Substitutions in a nanobody designed against a PemK-like, MazF-like toxin

The target was a PemK-like, MazF-like toxin of a type II toxin-antitoxin system from Eubacteriales, possibly a single domain of it: MSVAVKGRRQIIVGDQKYIWYVALDDDSPYHFLNIVSDDKCLILSCPLKTETEYVISKGRVFQTKATNGVWNRYLLPFKTPDVITPAFVERLIVWATQITDAVPIYDIGLPV

The starting design was a nanobody (VHH): EVQLVESGGGLVQAGGSLRLSCVASGIDISIRTLAWYRQPPGNERDWVATIFAIYPEYADSVKGRFTVSRDNAKNTLYLQMNSLEPEDTATYYCWDFRHQIWGQGTLVTVSS

Predicted complex (target, then binder):
Amino acid sequence: MSVAVKGRRQIIVGDQKYIWYVALDDDSPYHFLNIVSDDKCLILSCPLKTETEYVISKGRVFQTKATNGVWNRYLLPFKTPDVITPAFVERLIVWATQITDAVPIYDIGLPV
Amino acid sequence: EVQLVESGGGLVQAGGSLRLSCVASGIDISIRTLAWYRQPPGNERDWVATIFAIYPEYADSVKGRFTVSRDNAKNTLYLQMNSLEPEDTATYYCWDFRHQIWGQGTLVTVSS
């Protein structure tokens, strides 16, 4: 049996390189958009086609603030598209790195 | 104290153009996600457009006719509305994602 893990791609936003890919989550029926910066300071997982639009920060920095590797969920101020494109990935990265308006959400039964 | 004040509404003939302004105080709009909504008479508020950084997004009903933008030096959000139709008649509101607050609105009436 083979499941293609194709779709791992690189993108440069500002002066920073990121790897992104969409994969089925091991622990839920959702596909996740995953984004990892080269220095691993930004690590994002965004479940797709969920009722509530949010992103999980798993790295050490989010929206210019230290997160120290604690996993936190934040509401997205925009919807995730049916098809993930490099343009959307760039927008999400910019929001996660240059904006300071994230609204945290807690333990309400959402995918990790 | 965070305040959003809309202006620029008025009466305009179908096919005409109008630019709305939303002056913000108490927040720095350059690091926020802001949006325009509208409420037609007797109806619920409908999403029109959202912007953060340089990334606008539009409702399908206004794509190609409306442009959201901002002037960071003036801390002001704009909505340029072209090719106006009577169905664009509504009170237009500026909205700040972080604080979940609205301005008081500015009325746009499009006559045939």

Residues are numbered sequentially along each chain, not by an antibody scheme. The site on the target comprised a stretch from L75 to K79, a helical face bearing E90, R91, V94 and W95, and a loop from I99 to V103. At the start, the binder's CDR1 hydrogen-bonded to that loop, CDR2 lay against the helix, and CDR3 reached both the loop and the stretch around P77. All structures and outcomes here are model predictions, untested by experiment. Substitutions are always in the binder, and the residues they contact are the target's.

1. F97→H + H99→N changed CDR3, where F97 lay against L75, L76, P77, D101 and V103, and H99 had no lasting contact. The prediction was a gain in affinity, and this became the best design so far. H97 kept most of the packing and added a hydrogen bond to the L75 backbone, while N99 stayed off the target. A small polar ring may suit a spot with exposed backbone, though the substitutions were not tested separately.

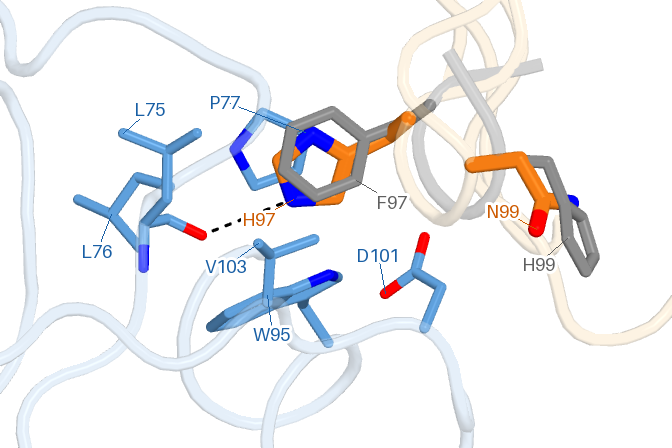
F97→H + H99→N near target L75, P77, D101 and V103, with old side chains in gray, new ones in orange and target residues in blue. Throughout, dashed lines are the polar contacts of just the one model drawn; the text goes by what most predictions agree on, which may be fewer bonds.

2. R32→N + H97→Y replaced a CDR1 arginine that hydrogen-bonded to T100 and its backbone, along with the histidine beside L75. The predicted effect on binding was strongly detrimental. Y97 made broader contact, including hydrogen bonds to the L75 and V103 backbones, but N32 no longer held the target. The binder's I31, T33 and Y55 also lost hydrogen bonds. A loosened CDR1, a bulkier ring shifting the pose, or both could have outweighed the new contacts.

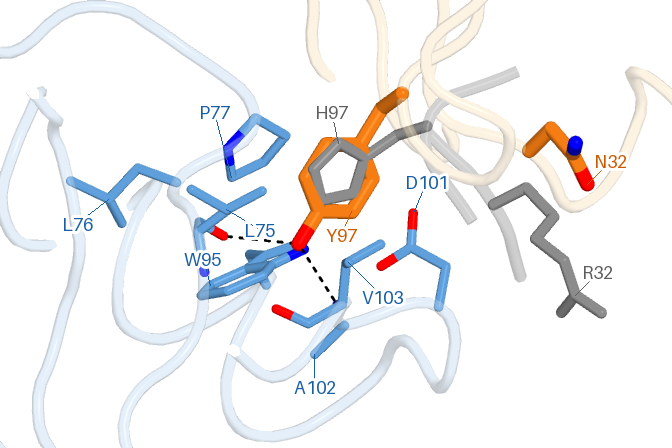
R32→N + H97→Y, with target L75, P77, W95, D101 and V103.

3. T50→R + Y55→E altered CDR2, where T50 only grazed P77, and Y55 rested on E90, R91 and V94 and hydrogen-bonded to E90. Against the best design so far, modelled binding was much weaker. The variant could not be placed reliably, so no new contacts could be read. Plausibly, arginine crowded P77, or glutamate brought a like charge toward E90 while giving up the ring's packing.

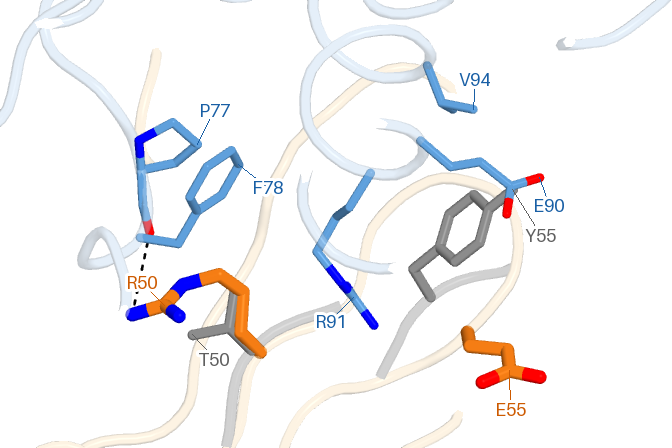
T50→R + Y55→E, with target P77, F78, E90, R91 and V94.

4. F52→L + Y55→R exchanged two CDR2 aromatics: Y55 on the helix, and F52, which nestled among F78, R91, V94, W95 and I99. The variant was predicted to underperform the best design so far by a wide margin. No convincing binding mode emerged. Leucine may have filled this largely nonpolar patch less well, and arginine may have been unwelcome beside the target's R91.

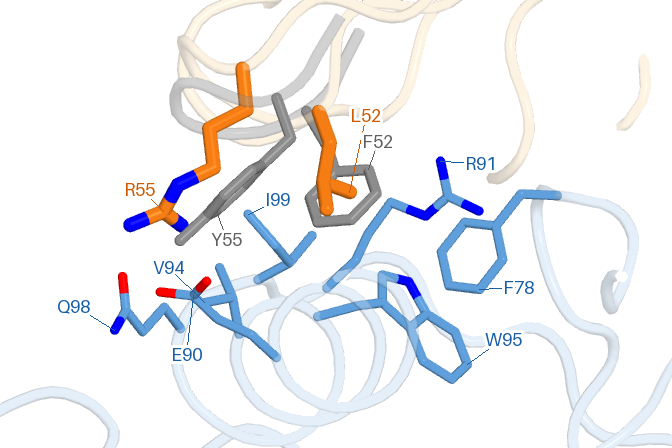
F52→L + Y55→R, with target F78, E90, R91, V94, W95 and I99.

5. F52→S + R98→G removed the same phenylalanine and a CDR3 arginine that leaned on D101. Predicted affinity decreased. S52 only brushed W95 and I99, and G98 hardly reached D101 or V103, although the binder's R32 now packed against D101. Lost packing at either position could account for the decline.

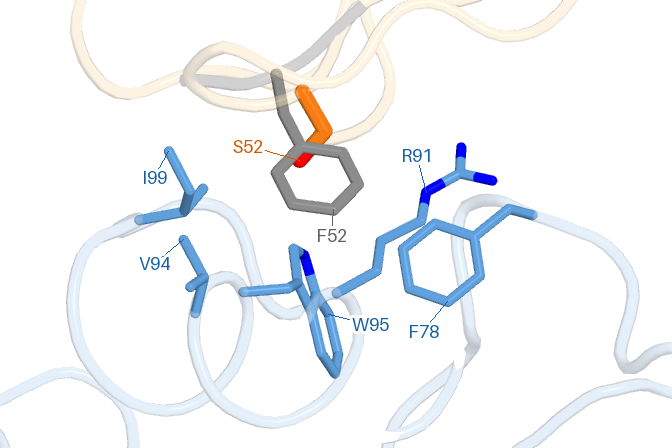
F52→S, with target F78, R91, V94, W95 and I99.

6. F52→K + Y55→F put an amine where the ring had met F78 and W95, and removed the hydroxyl that bonded to E90. Versus the best design so far, this was probably a far weaker binder. Its position on the target was uncertain. Burying lysine in a nonpolar patch next to the target's R91 seemed the likelier cost, though the pair did not prove it.

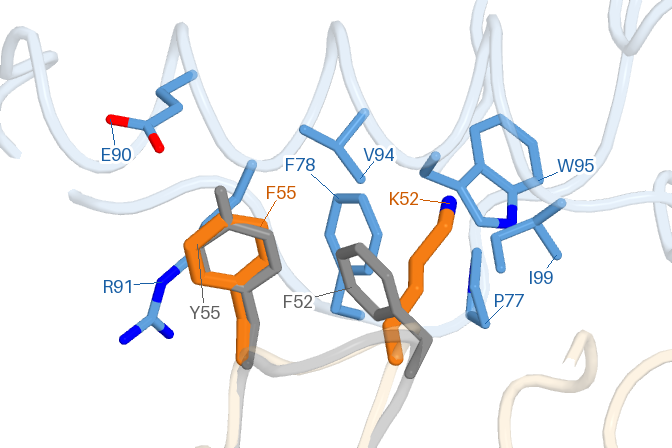
F52→K + Y55→F laid onto the earlier design's pose, with target F78, E90, R91, V94 and W95.

7. A53→D + Y55→F combined the same hydroxyl removal with a change to an alanine that lightly touched V94 and I99. The model flagged a large loss of affinity. D53 only skimmed I99, and F55 kept V94 but left E90 and R91. The binder's W47 and T50 gained contacts along target P77 to K79, while its I31 lost a backbone hydrogen bond to T100. A carboxylate beside nonpolar side chains may have pushed this part of CDR2 away.

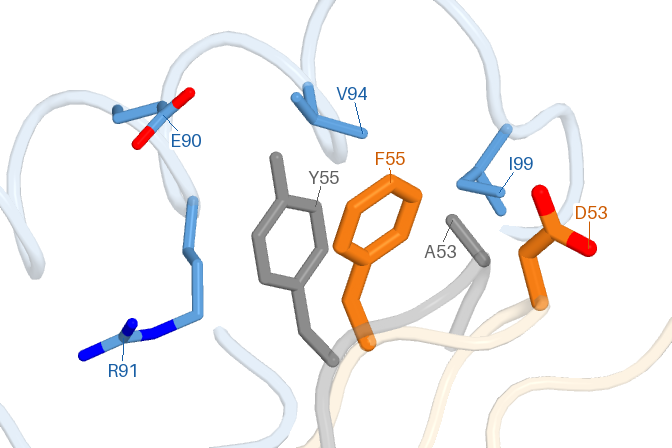
A53→D + Y55→F, with target E90, R91, V94 and I99.

8. E57→M + H97→G replaced a CDR2 glutamate that scarcely reached F78 and R91, and the histidine that bonded to L75 and lay against P77. The computed effect on binding was about neutral, and neither substitution was kept. G97 had only a faint contact with V103, whereas M57 packed against F78, F88 and R91. The binder's W47 and T50 again engaged target P77 to K79, while I31 lost its bond to T100 and Y55 left E90. A gain at 57 may have offset a loss at 97.

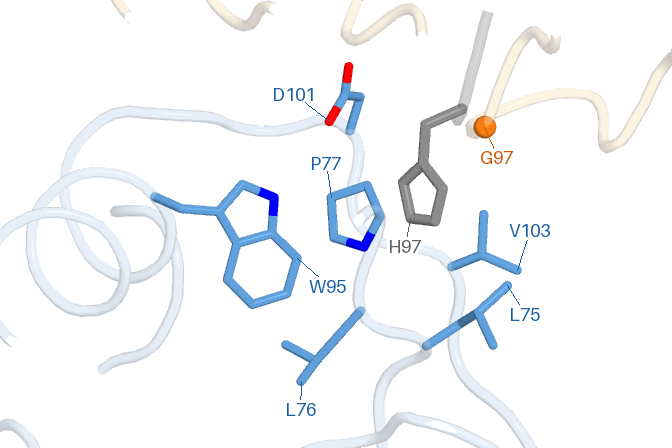
H97→G, with target L75, P77, D101 and V103.

9. I54→N + E57→M paired that change near F78 and R91 with one at an isoleucine that had no persistent contact. Modelled binding was stronger, making this the new best design so far. N54 stayed clear of the target, and M57 again settled against F78, F88 and R91. Framework W47 packed on target F78 and K79, and the binder's T50 hydrogen-bonded to the P77 backbone, while the I31 bond to T100 and the Y55 contacts with E90 were lost. Methionine's flexible, nonpolar chain probably suited the target's phenylalanines, though N54 could also have contributed.

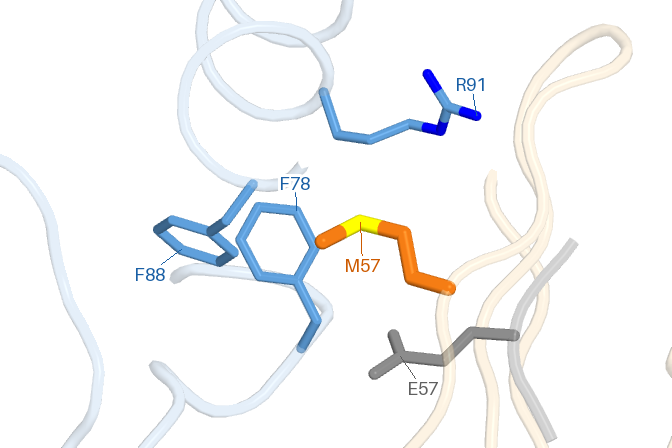
E57→M, with target F78, F88 and R91.

10. F52→R + Y55→S replaced the ring between F78 and the helix, and a tyrosine that now rested only on R91 and V94. The variant was predicted to fall far short of the best design so far. It had no dependable placement on the target. As in variant 4, both aromatics were gone, and a charge in the nonpolar patch may have compounded the lost packing.

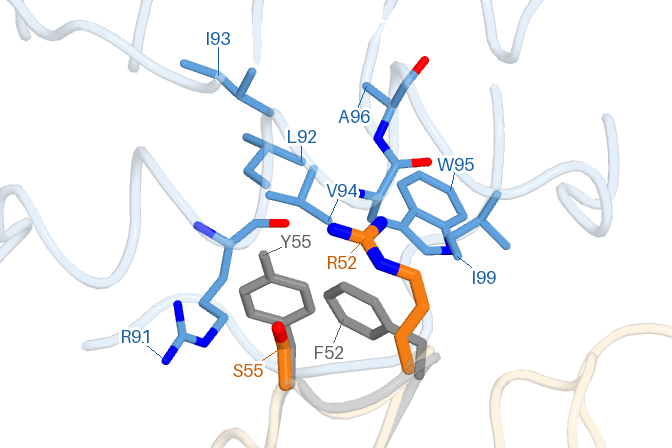
F52→R + Y55→S laid onto the earlier design's pose, with target R91, V94, W95 and I99.

11. P56→E changed a CDR2 proline whose backbone hydrogen-bonded to R91. Predicted affinity increased, and the substitution was carried forward. E56 kept the backbone bond, and the binder's Y55 regained its packing and hydrogen bond with E90. Releasing proline's constraint may have let the loop sit better, or the negative charge may have complemented R91. No salt bridge appeared, and the contacts did not settle the cause.

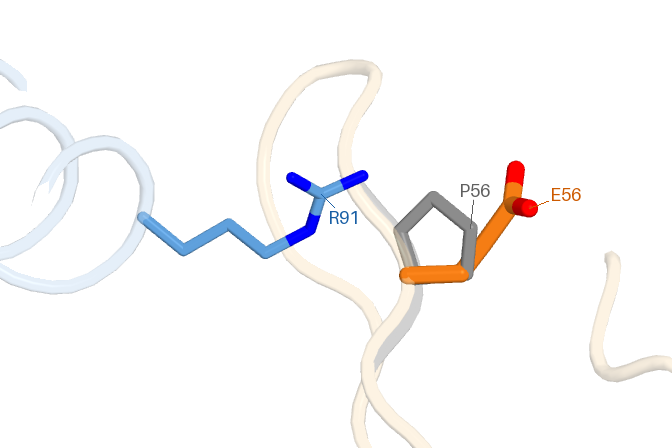
P56→E, with target R91.

12. I31→K + Y55→D changed a CDR1 isoleucine at the fringe of D101, and the tyrosine lying across E90, R91 and V94. Versus the best design so far, this was probably a much poorer binder. K31 made only glancing contact with I99 and D101, and D55 kept R91 alone. Losing the ring and placing an acid near E90 was a plausible cause, although K31 could not be excluded.

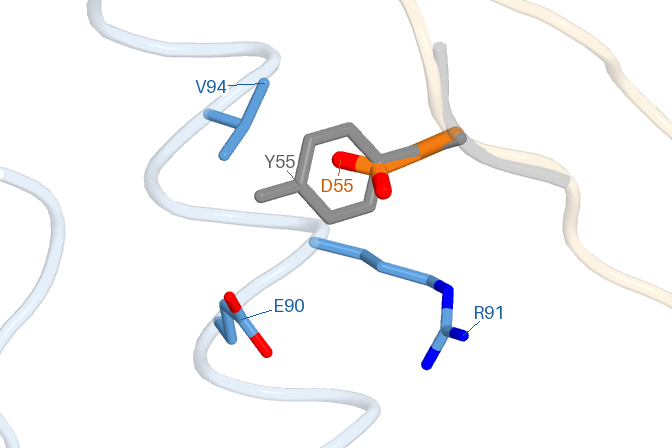
Y55→D, with target E90, R91 and V94.

13. H97→Q replaced the histidine that at this stage packed on L75 and P77 and bonded to the L75 backbone. The model flagged a loss of affinity. Q97 kept that bond and the P77 contact, but no longer packed on L75. It hydrogen-bonded to the target's W95, which the binder's T33 ceased to do, and the binder's own W95 gained contact with P77. The backbone bond alone was apparently not enough, and the ring's packing probably mattered too.

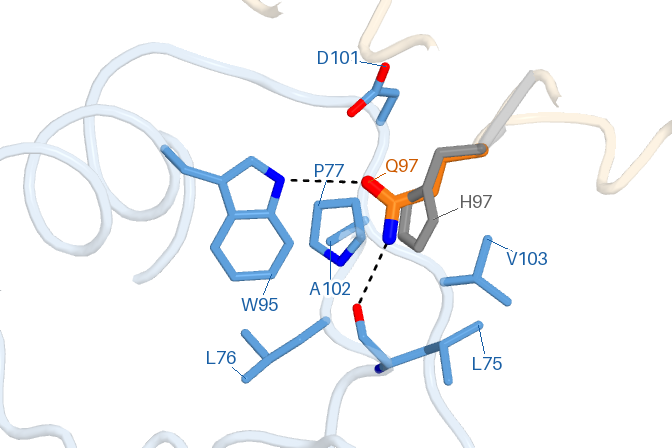
H97→Q, with target L75, P77 and W95.

14. Y55→F, now on its own, removed the hydroxyl that bonded to E90 from the ring covering E90, R91 and V94. The predicted effect on binding was roughly neutral, and tyrosine was retained. F55 preserved the packing without the hydrogen bond, suggesting that the ring did most of the work. This also pointed to F52→K and A53→D as the likelier costs in variants 6 and 7, although those were built on an earlier design.

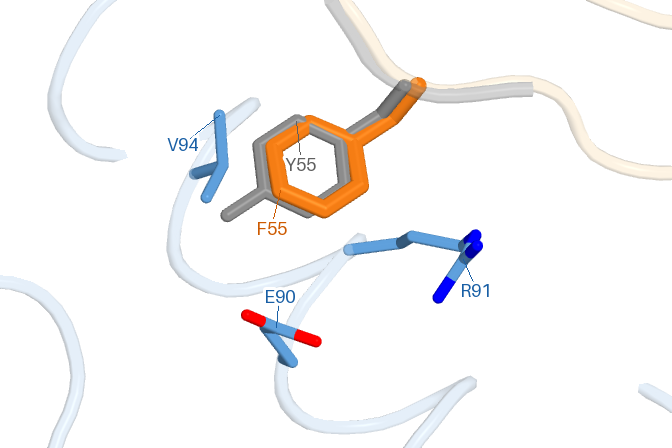
Y55→F, with target E90, R91 and V94.

15. F52→E + Q100→I changed the phenylalanine among F78, W95 and I99, and a CDR3 glutamine that lay against V103. Compared with the best design so far, computed binding was far weaker. The variant found no well-defined position on the target. A carboxylate was presumably a poor match for the nonpolar patch despite the nearby R91, but the share due to I100 was unknown.

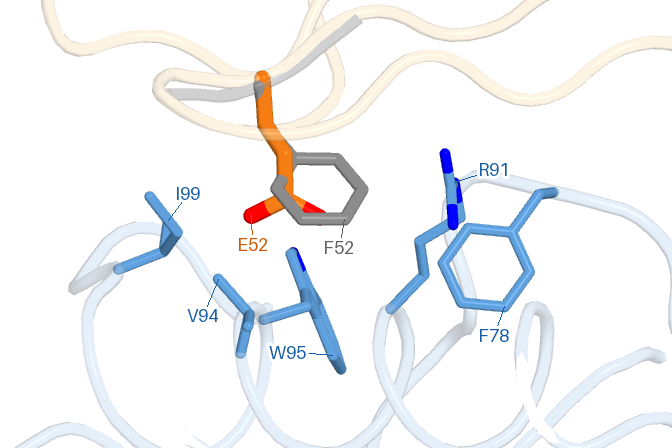
F52→E laid onto the earlier design's pose, with target F78, R91, V94, W95 and I99.

16. M57→E restored the original glutamate in place of the methionine against F78, F88 and R91. The variant was predicted to trail the best design so far by a large margin. E57 formed a salt bridge with R91, the binder's I31 recovered its bond to T100, and H97 packed on D101. However, the packing at 57 disappeared, as did the contacts of the binder's W47 and T50 along target P77 to K79. This single change supported methionine as the main contributor in variant 9, with nonpolar packing apparently worth more here than an ion pair.

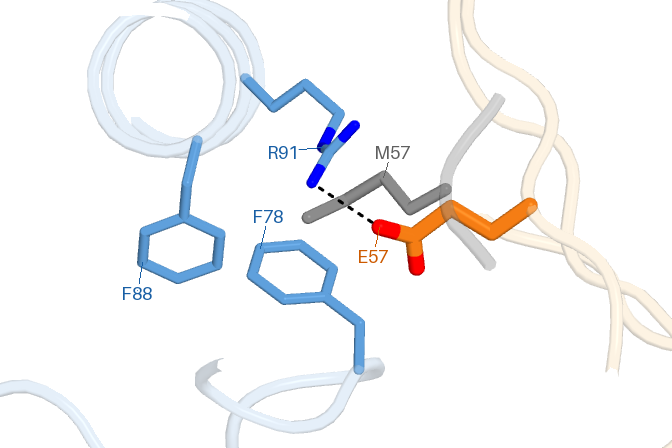
M57→E, with target F78, F88 and R91.

The best design overall was variant 11, carrying I54→N + P56→E + E57→M + F97→H + H99→N. It was predicted to bind far better than the start, with a confidently modelled interface: EVQLVESGGGLVQAGGSLRLSCVASGIDISIRTLAWYRQPPGNERDWVATIFANYEMYADSVKGRFTVSRDNAKNTLYLQMNSLEPEDTATYYCWDHRNQIWGQGTLVTVSS

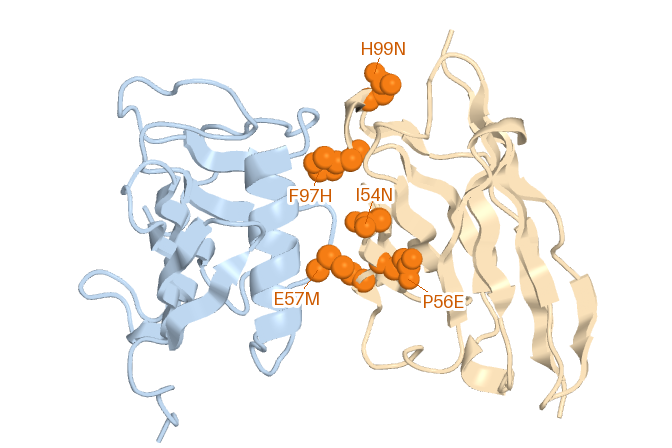
The whole final complex, with the target in pale blue, the binder in pale orange and side chains that differ from the start as orange spheres.

For this target, the predictions favored nonpolar coverage of F78 and the adjoining helix, carried mostly by the binder's CDR2. They favored methionine at 57 against F78, F88 and R91, and an aromatic ring at 55, with tyrosine and phenylalanine about equal. Phenylalanine at 52 appeared central, since every variant replacing it fared worse, though each had a second substitution. Glutamate was preferred to proline at 56, and histidine to glutamine at 97, where it combined packing with a bond to the L75 backbone. The binder's T33, W47, T50, R98 and Q100 completed the interface, while N54 and N99 had no demonstrated role. The predictions argued against glutamate at 57, even with a salt bridge, and more tentatively against charged residues at 50, 52, 53 and 55.